User: The target is a four-helix bundle protein from Labilithrix luteola, possibly one domain of it, and the binder is a nanobody.

Target: MLIKELAPIAEAIGRHDADLARQLRRAMSSVPLNVSEGAAQRGARRNSHYSIALGSAREALSALRTAAAWGYVPEPSADIIDRFDKVTATLYVIAQR

Starting binder: QVQLQESGGGLVQAGGSLRLSCAASGSVSSLNEVTWYRQAPGKQREWVATMHSEDIEFYASSVEGRFTLSRDNAKNTVYLQMNSLKPEDTAVYYCNLPYGSSGYWGQGTQVTVSS

Structure prediction before any mutation:
Amino acid sequence: MLIKELAPIAEAIGRHDADLARQLRRAMSSVPLNVSEGAAQRGARRNSHYSIALGSAREALSALRTAAAWGYVPEPSADIIDRFDKVTATLYVIAQR
Amino acid sequence: QVQLQESGGGLVQAGGSLRLSCAASGSVSSLNEVTWYRQAPGKQREWVATMHSEDIEFYASSVEGRFTLSRDNAKNTVYLQMNSLKPEDTAVYYCNLPYGSSGYWGQGTQVTVSS
Repeated sequence: MLIKELAPIAEAIGRHDADLARQLRRAMSSVPLNVSEGAAQRGARRNSHYSIALGSAREALSALRTAAAWGYVPEPSADIIDRFDKVTATLYVIAQR
Repeated sequence: QVQLQESGGGLVQAGGSLRLSCAASGSVSSLNEVTWYRQAPGKQREWVATMHSEDIEFYASSVEGRFTLSRDNAKNTVYLQMNSLKPEDTAVYYCNLPYGSSGYWGQGTQVTVSS
């Protein structure tokens, strides 16, 4: 569960930069919300929702890396990066259908 | 074509656990995407969770951390492990495969969580 793993990290970011933490939380929430919409759709509407989910996952990772670059949190673990890579690869394949 | 059968529902006390199964039969080569929905009396059907290939999973916020998807490809079955159940989880649970015009649906399995 990527959101559960990131919740304490988002809290730690928020102690330094509330806006960046909010951006991370919003992007992470947008992923499953768009998956829920895309799962109920077909064709171009499905692809559109999965494209938004993909973009949101990429935004979340960028926010996390930005927070690490500012020193608010450690660099994301290899396991977290691998999970993001798998999620984005899966969403990319679905969105291109 | 494809037939889906949900099972594993029942009556459980709050805080308890249940494991639902979604078994697929017929012309099914693999379960690459399975979605669980639930519907409580008088309410709209609500998305619960979706599993994709490579066990990439997404959950509704109301169940995140309490519900877990898993898969047994040899049995063409997806499971929904439901822990820390609450009375508001009471509903008929349906699994869905998104193949075809509106996908394939099972008949549902009743989950009742008593306080």

Where is the site?

Expert: It spans the target's helices, from Val31 to Tyr50 and Lys86 to Ile94, with loop residues including Met1 and Arg42. Numbering is sequential along each chain, without an antibody scheme. All structures and outcomes here are computed, with no lab measurement behind them.

User: Determine whether binding rises after P98W.

Expert: No, predicted binding falls sharply. The binder's Pro98, in CDR3, has no stable target contact, and with tryptophan no reliable pose emerges. The bulky ring may not fit here.

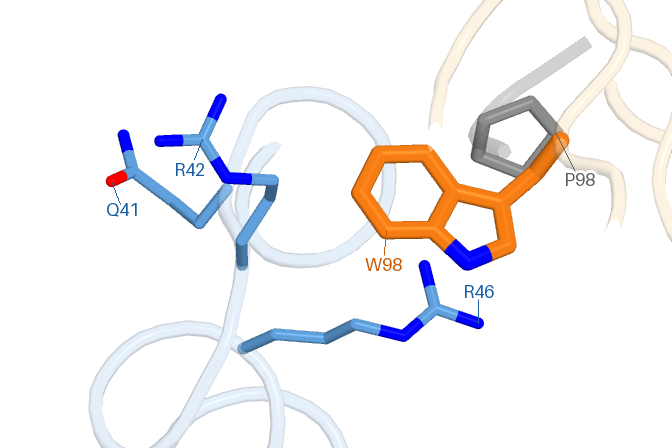
P98W overlaid on the parent pose near the target's Gln41, Arg42 and Arg46, with the old side chain gray, the new one orange and target residues blue. Here and below, any dashes link polar atoms that lie close in one sampled model; the text counts only contacts that most of the models share.

User: How does Y59I affect recognition of the target?

Expert: Predicted recognition suffers badly. The binder's Tyr59, in CDR2, only grazes the target's Met1 and Pro32, yet the isoleucine design cannot be placed confidently. Such faint contacts don't explain the loss.

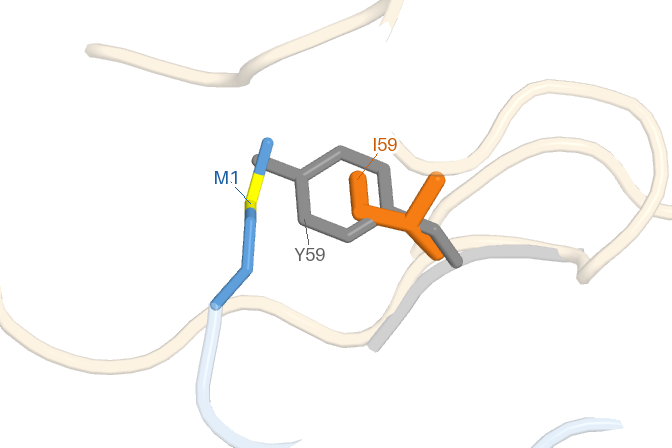
Y59I overlaid on the parent pose near the target's Met1.

User: How does binding shift, if at all, with D55T?

Expert: It shifts far downward in the prediction. The binder's Asp55, in CDR2, has no lasting contact, and threonine leaves the pose uncertain. Its negative charge may matter, since the target's Arg83 and Lys86 lie nearby.

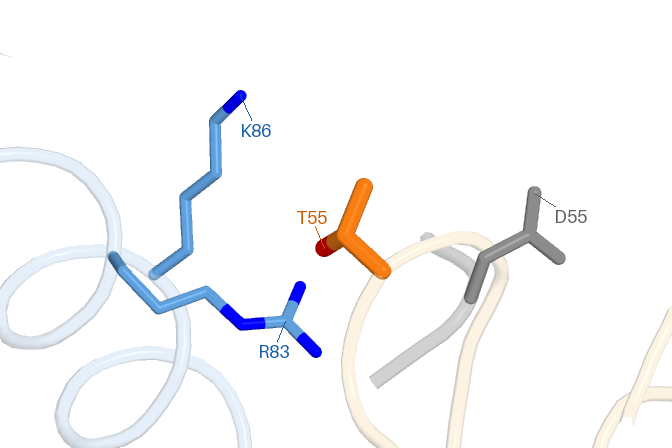
D55T overlaid on the parent pose near the target's Arg83 and Lys86.

User: Is this binder improved by D55Y?

Expert: It appears not; predicted binding worsens greatly, again without a dependable pose. A small replacement and a large one fare alike, suggesting that what they both remove, the carboxylate, matters more than size.

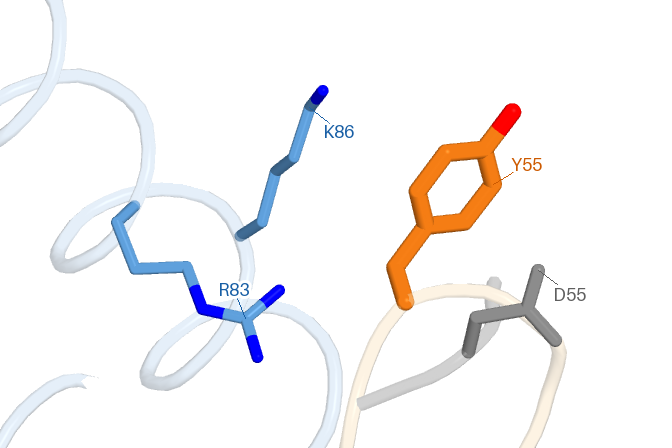
D55Y overlaid on the parent pose near the target's Arg83 and Lys86.

User: Determine whether binding rises after I56V.

Expert: Yes, predicted binding rises. Both isoleucine and valine at this CDR2 position rest against the target's Lys86, Val87 and Thr90. Unchanged contacts don't explain the gain, though valine, one carbon smaller, may sit more easily against the helix. This design becomes the parent sequence.

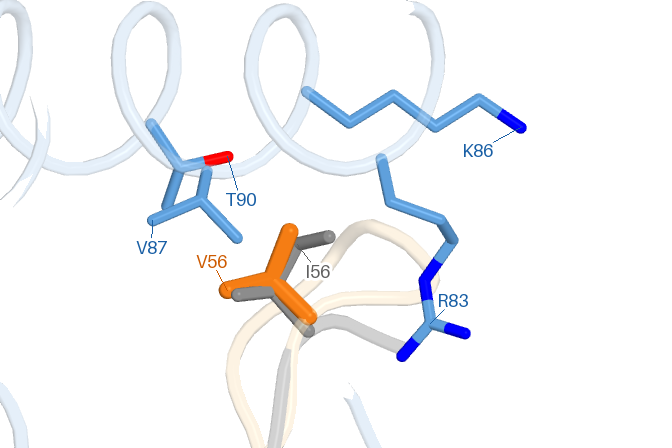
I56V beside the target's Arg83, Lys86, Val87 and Thr90.

User: What does N32D do to recognition?

Expert: Predicted recognition looks essentially the same. Neither asparagine nor aspartate at this CDR1 position touches the target consistently, so the added charge has no evident partner. The parent sequence keeps Asn32.

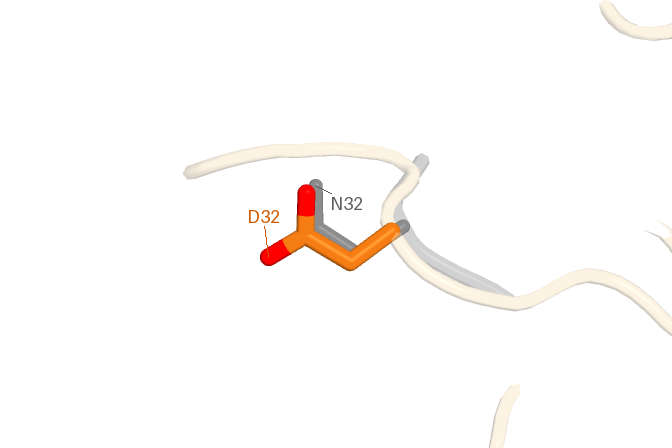
N32D, with no target residue close enough to draw.

User: Which way, if any, does H52F shift binding?

Expert: Predicted binding shifts upward. The binder's His52, in CDR2, lies against the target's Tyr50, Thr90 and Ile94; phenylalanine keeps all three and adds Val35. A nonpolar ring probably suits this largely hydrophobic patch better. Elsewhere, the binder's Pro98 now meets the target's Arg46, while the binder's Phe58 loses the target's Leu91. H52F joins I56V in the parent sequence.

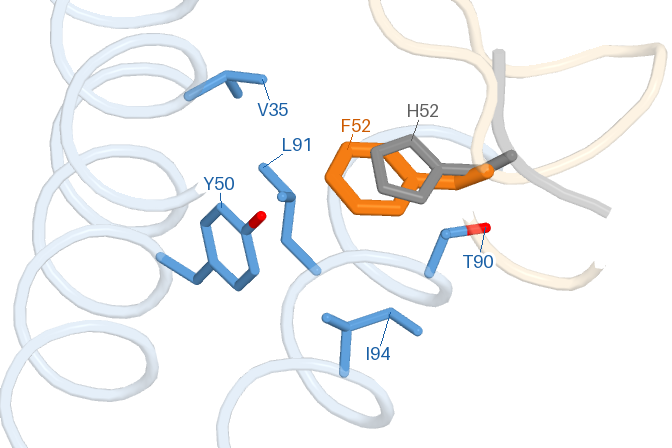
H52F among the target's Val35, Tyr50, Thr90, Leu91 and Ile94.

User: Is the binder improved by G103E?

Expert: It appears not; predicted binding hardly changes. The binder's Gly103, in CDR3, has no regular contact, whereas glutamate lies against the target's Arg42 and forms a salt bridge. The cost of pulling both charges from water may cancel that attraction. Gly103 stays.

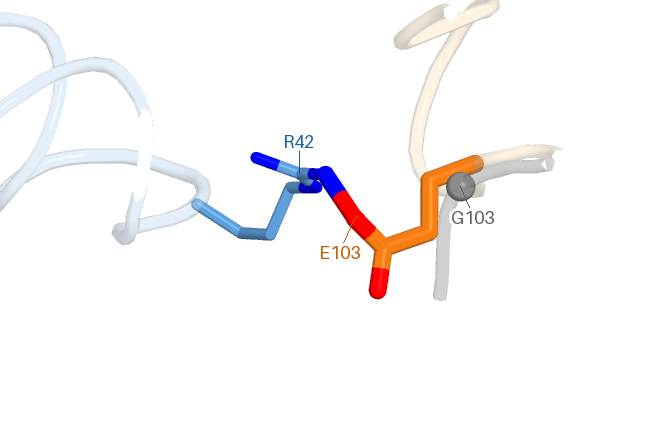
G103E beside the target's Arg42.

User: Determine whether binding rises after E33Y.

Expert: No, it is predicted to fall steeply. The binder's Glu33, in CDR1, forms a salt bridge with the target's Arg46, and both touches and hydrogen-bonds to the target's Tyr50. Tyrosine cannot supply that negative charge, and no trustworthy pose results.

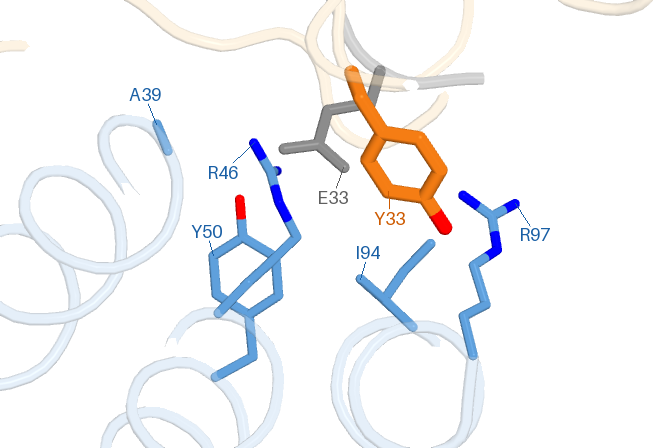
E33Y overlaid on the parent pose near the target's Ala39, Arg46, Tyr50 and Ile94.

User: Help me understand the effect of F52Q on recognition.

Expert: Modelled recognition suffers severely. The binder's Phe52 nestles among the target's Val35, Tyr50, Thr90 and Ile94, but with glutamine the pose is in doubt. A flexible polar amide is probably a poor substitute for a flat ring here.

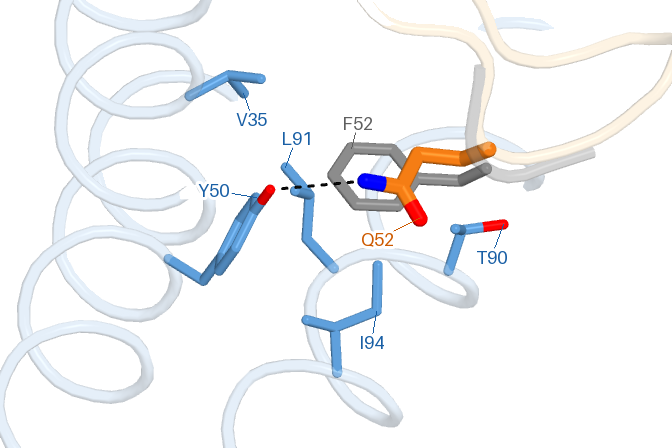
F52Q among the target's Val35, Tyr50, Thr90, Leu91 and Ile94.

User: Does binding shift with E33I?

Expert: The prediction shifts far downward, with no convincing pose. Isoleucine offers neither the salt bridge to the target's Arg46 nor the hydrogen bond to its Tyr50. Hydrophobic surface apparently cannot replace these polar links.

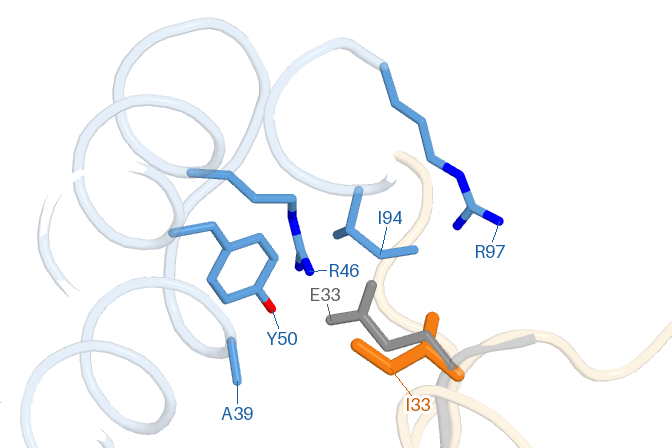
E33I overlaid on the parent pose near the target's Ala39, Arg46, Tyr50 and Ile94.

User: Is the binder improved by P98K?

Expert: It appears so; predicted binding strengthens. Like proline, lysine leans on the target's Arg46, but it also hydrogen-bonds to the backbone of the target's Ala39. The binder's Phe52 gains the target's Leu91 too. A slender, flexible chain may reach a backbone carbonyl where tryptophan's bulk would not fit. The parent sequence now carries I56V/H52F/P98K.

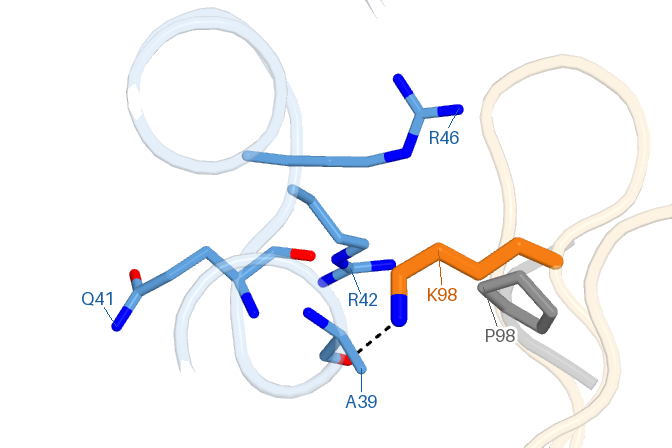
P98K beside the target's Ala39, Gln41, Arg42 and Arg46.

User: Determine whether binding rises after F52Y.

Expert: No, computed binding drops heavily. The binder's Phe52 now touches the target's Val35, Tyr50, Thr90, Leu91 and Ile94, while tyrosine yields no credible pose. Its only addition is a hydroxyl, which may crowd the patch or be buried without a partner.

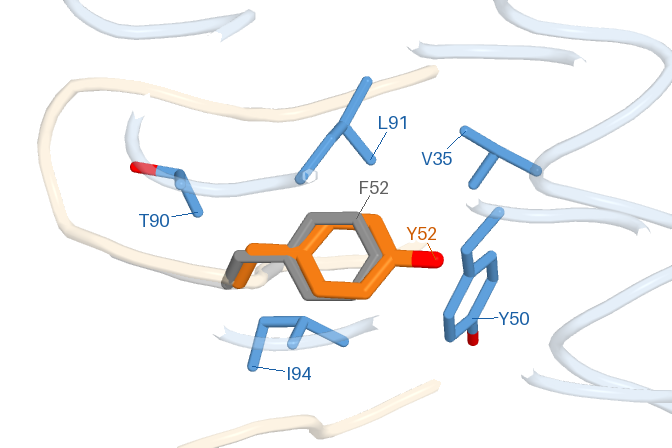
F52Y overlaid on the parent pose among the target's Val35, Tyr50, Thr90, Leu91 and Ile94.

User: What effect does F52W have on recognition?

Expert: Predicted recognition suffers greatly. Tryptophan keeps the target's Val35, Tyr50, Thr90 and Ile94 but loses Leu91, and the binder's Lys98 slips off the target's Arg46. The larger ring may wedge the surfaces apart, so being aromatic seems insufficient.

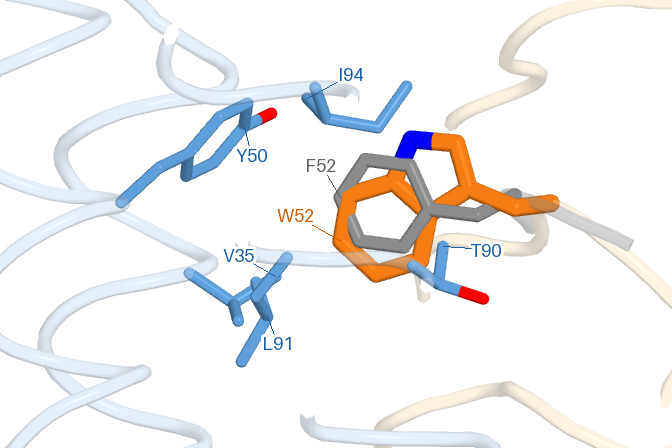
F52W among the target's Val35, Tyr50, Thr90, Leu91 and Ile94.

User: How does binding shift, if at all, with S101E?

Expert: It doesn't shift appreciably in the prediction. The binder's Ser101, in CDR3, brushes the target's Arg42. Glutamate hydrogen-bonds to that residue through its own backbone, which needs no particular side chain. The binder's Glu64 also trades packing against the target's Met1 for a hydrogen bond to its backbone. Ser101 stays.

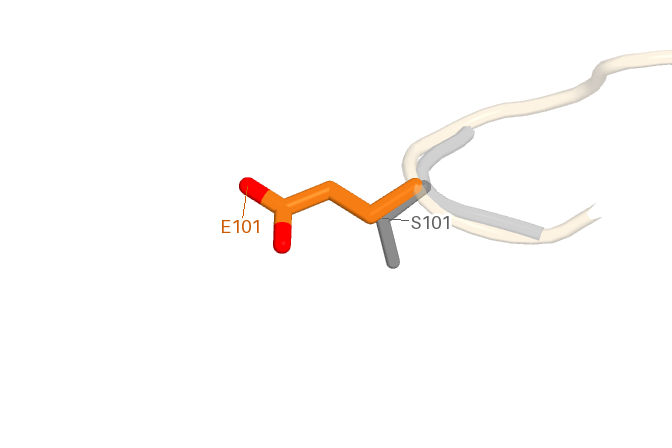
S101E, with no target residue close enough to draw.

User: Is the binder improved by E33R?

Expert: It appears not; predicted binding is much weaker, and the pose is unresolved. Arginine removes the acid that pairs with the target's Arg46 and Tyr50 and probably adds repulsion. Every replacement of the binder's Glu33 loses that carboxylate, the likeliest shared cause.

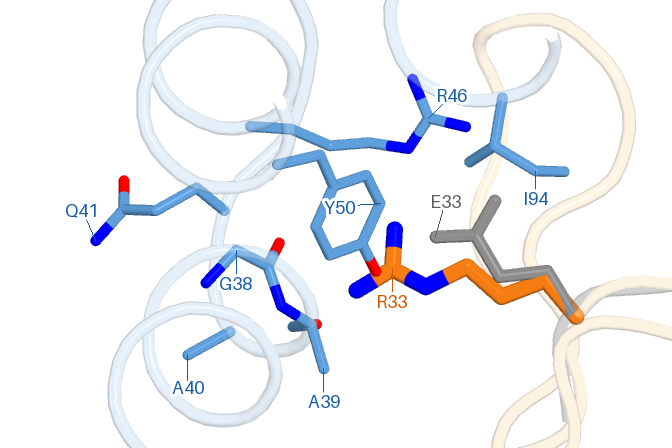
E33R overlaid on the parent pose near the target's Ala39, Arg46, Tyr50 and Ile94.

User: Which design is best overall?

Expert: H52F/I56V/P98K, which is predicted to bind far better than the starting nanobody and has a confidently modelled interface.

Final binder: QVQLQESGGGLVQAGGSLRLSCAASGSVSSLNEVTWYRQAPGKQREWVATMFSEDVEFYASSVEGRFTLSRDNAKNTVYLQMNSLKPEDTAVYYCNLKYGSSGYWGQGTQVTVSS

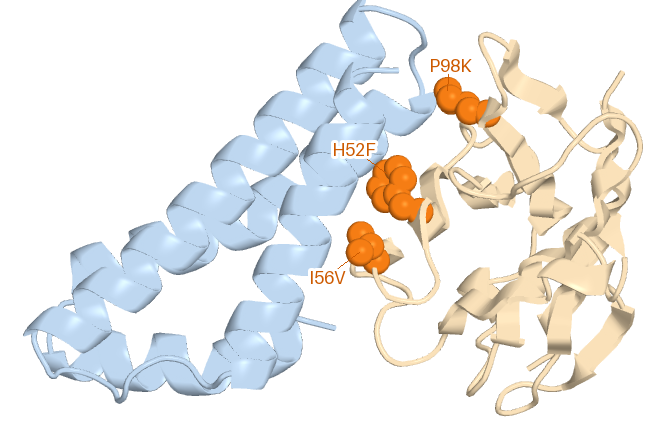
The final complex, with the target pale blue, the binder pale orange and the side chains that differ from the start as orange spheres.

User: What does this target want from a binder?

Expert: The predictions favor a closely fitted hydrophobic center. The binder's Phe52 covers the target's Val35, Tyr50, Thr90, Leu91 and Ile94, and compact Val56 rests on the target's Lys86, Val87 and Thr90. The binder's Phe58, never varied, extends this surface to the target's Val31 and Pro32.

Around that center, they favor specific polar partners. The binder's Glu33 engages the target's Arg46 and Tyr50. The binder's Asp55 forms a salt bridge with the target's Lys86 in the final model, which may explain its earlier sensitivity. The binder's Lys98 and framework Tyr37 both hydrogen-bond to the backbone of the target's Ala39.

The predictions argue against removing the acid at binder position 33 or 55, placing glutamine, tyrosine or tryptophan at 52, placing tryptophan at 98, or exchanging Tyr59 for isoleucine. Extra acids at binder positions 32, 101 and 103 bring no expected gain, even where a new salt bridge forms.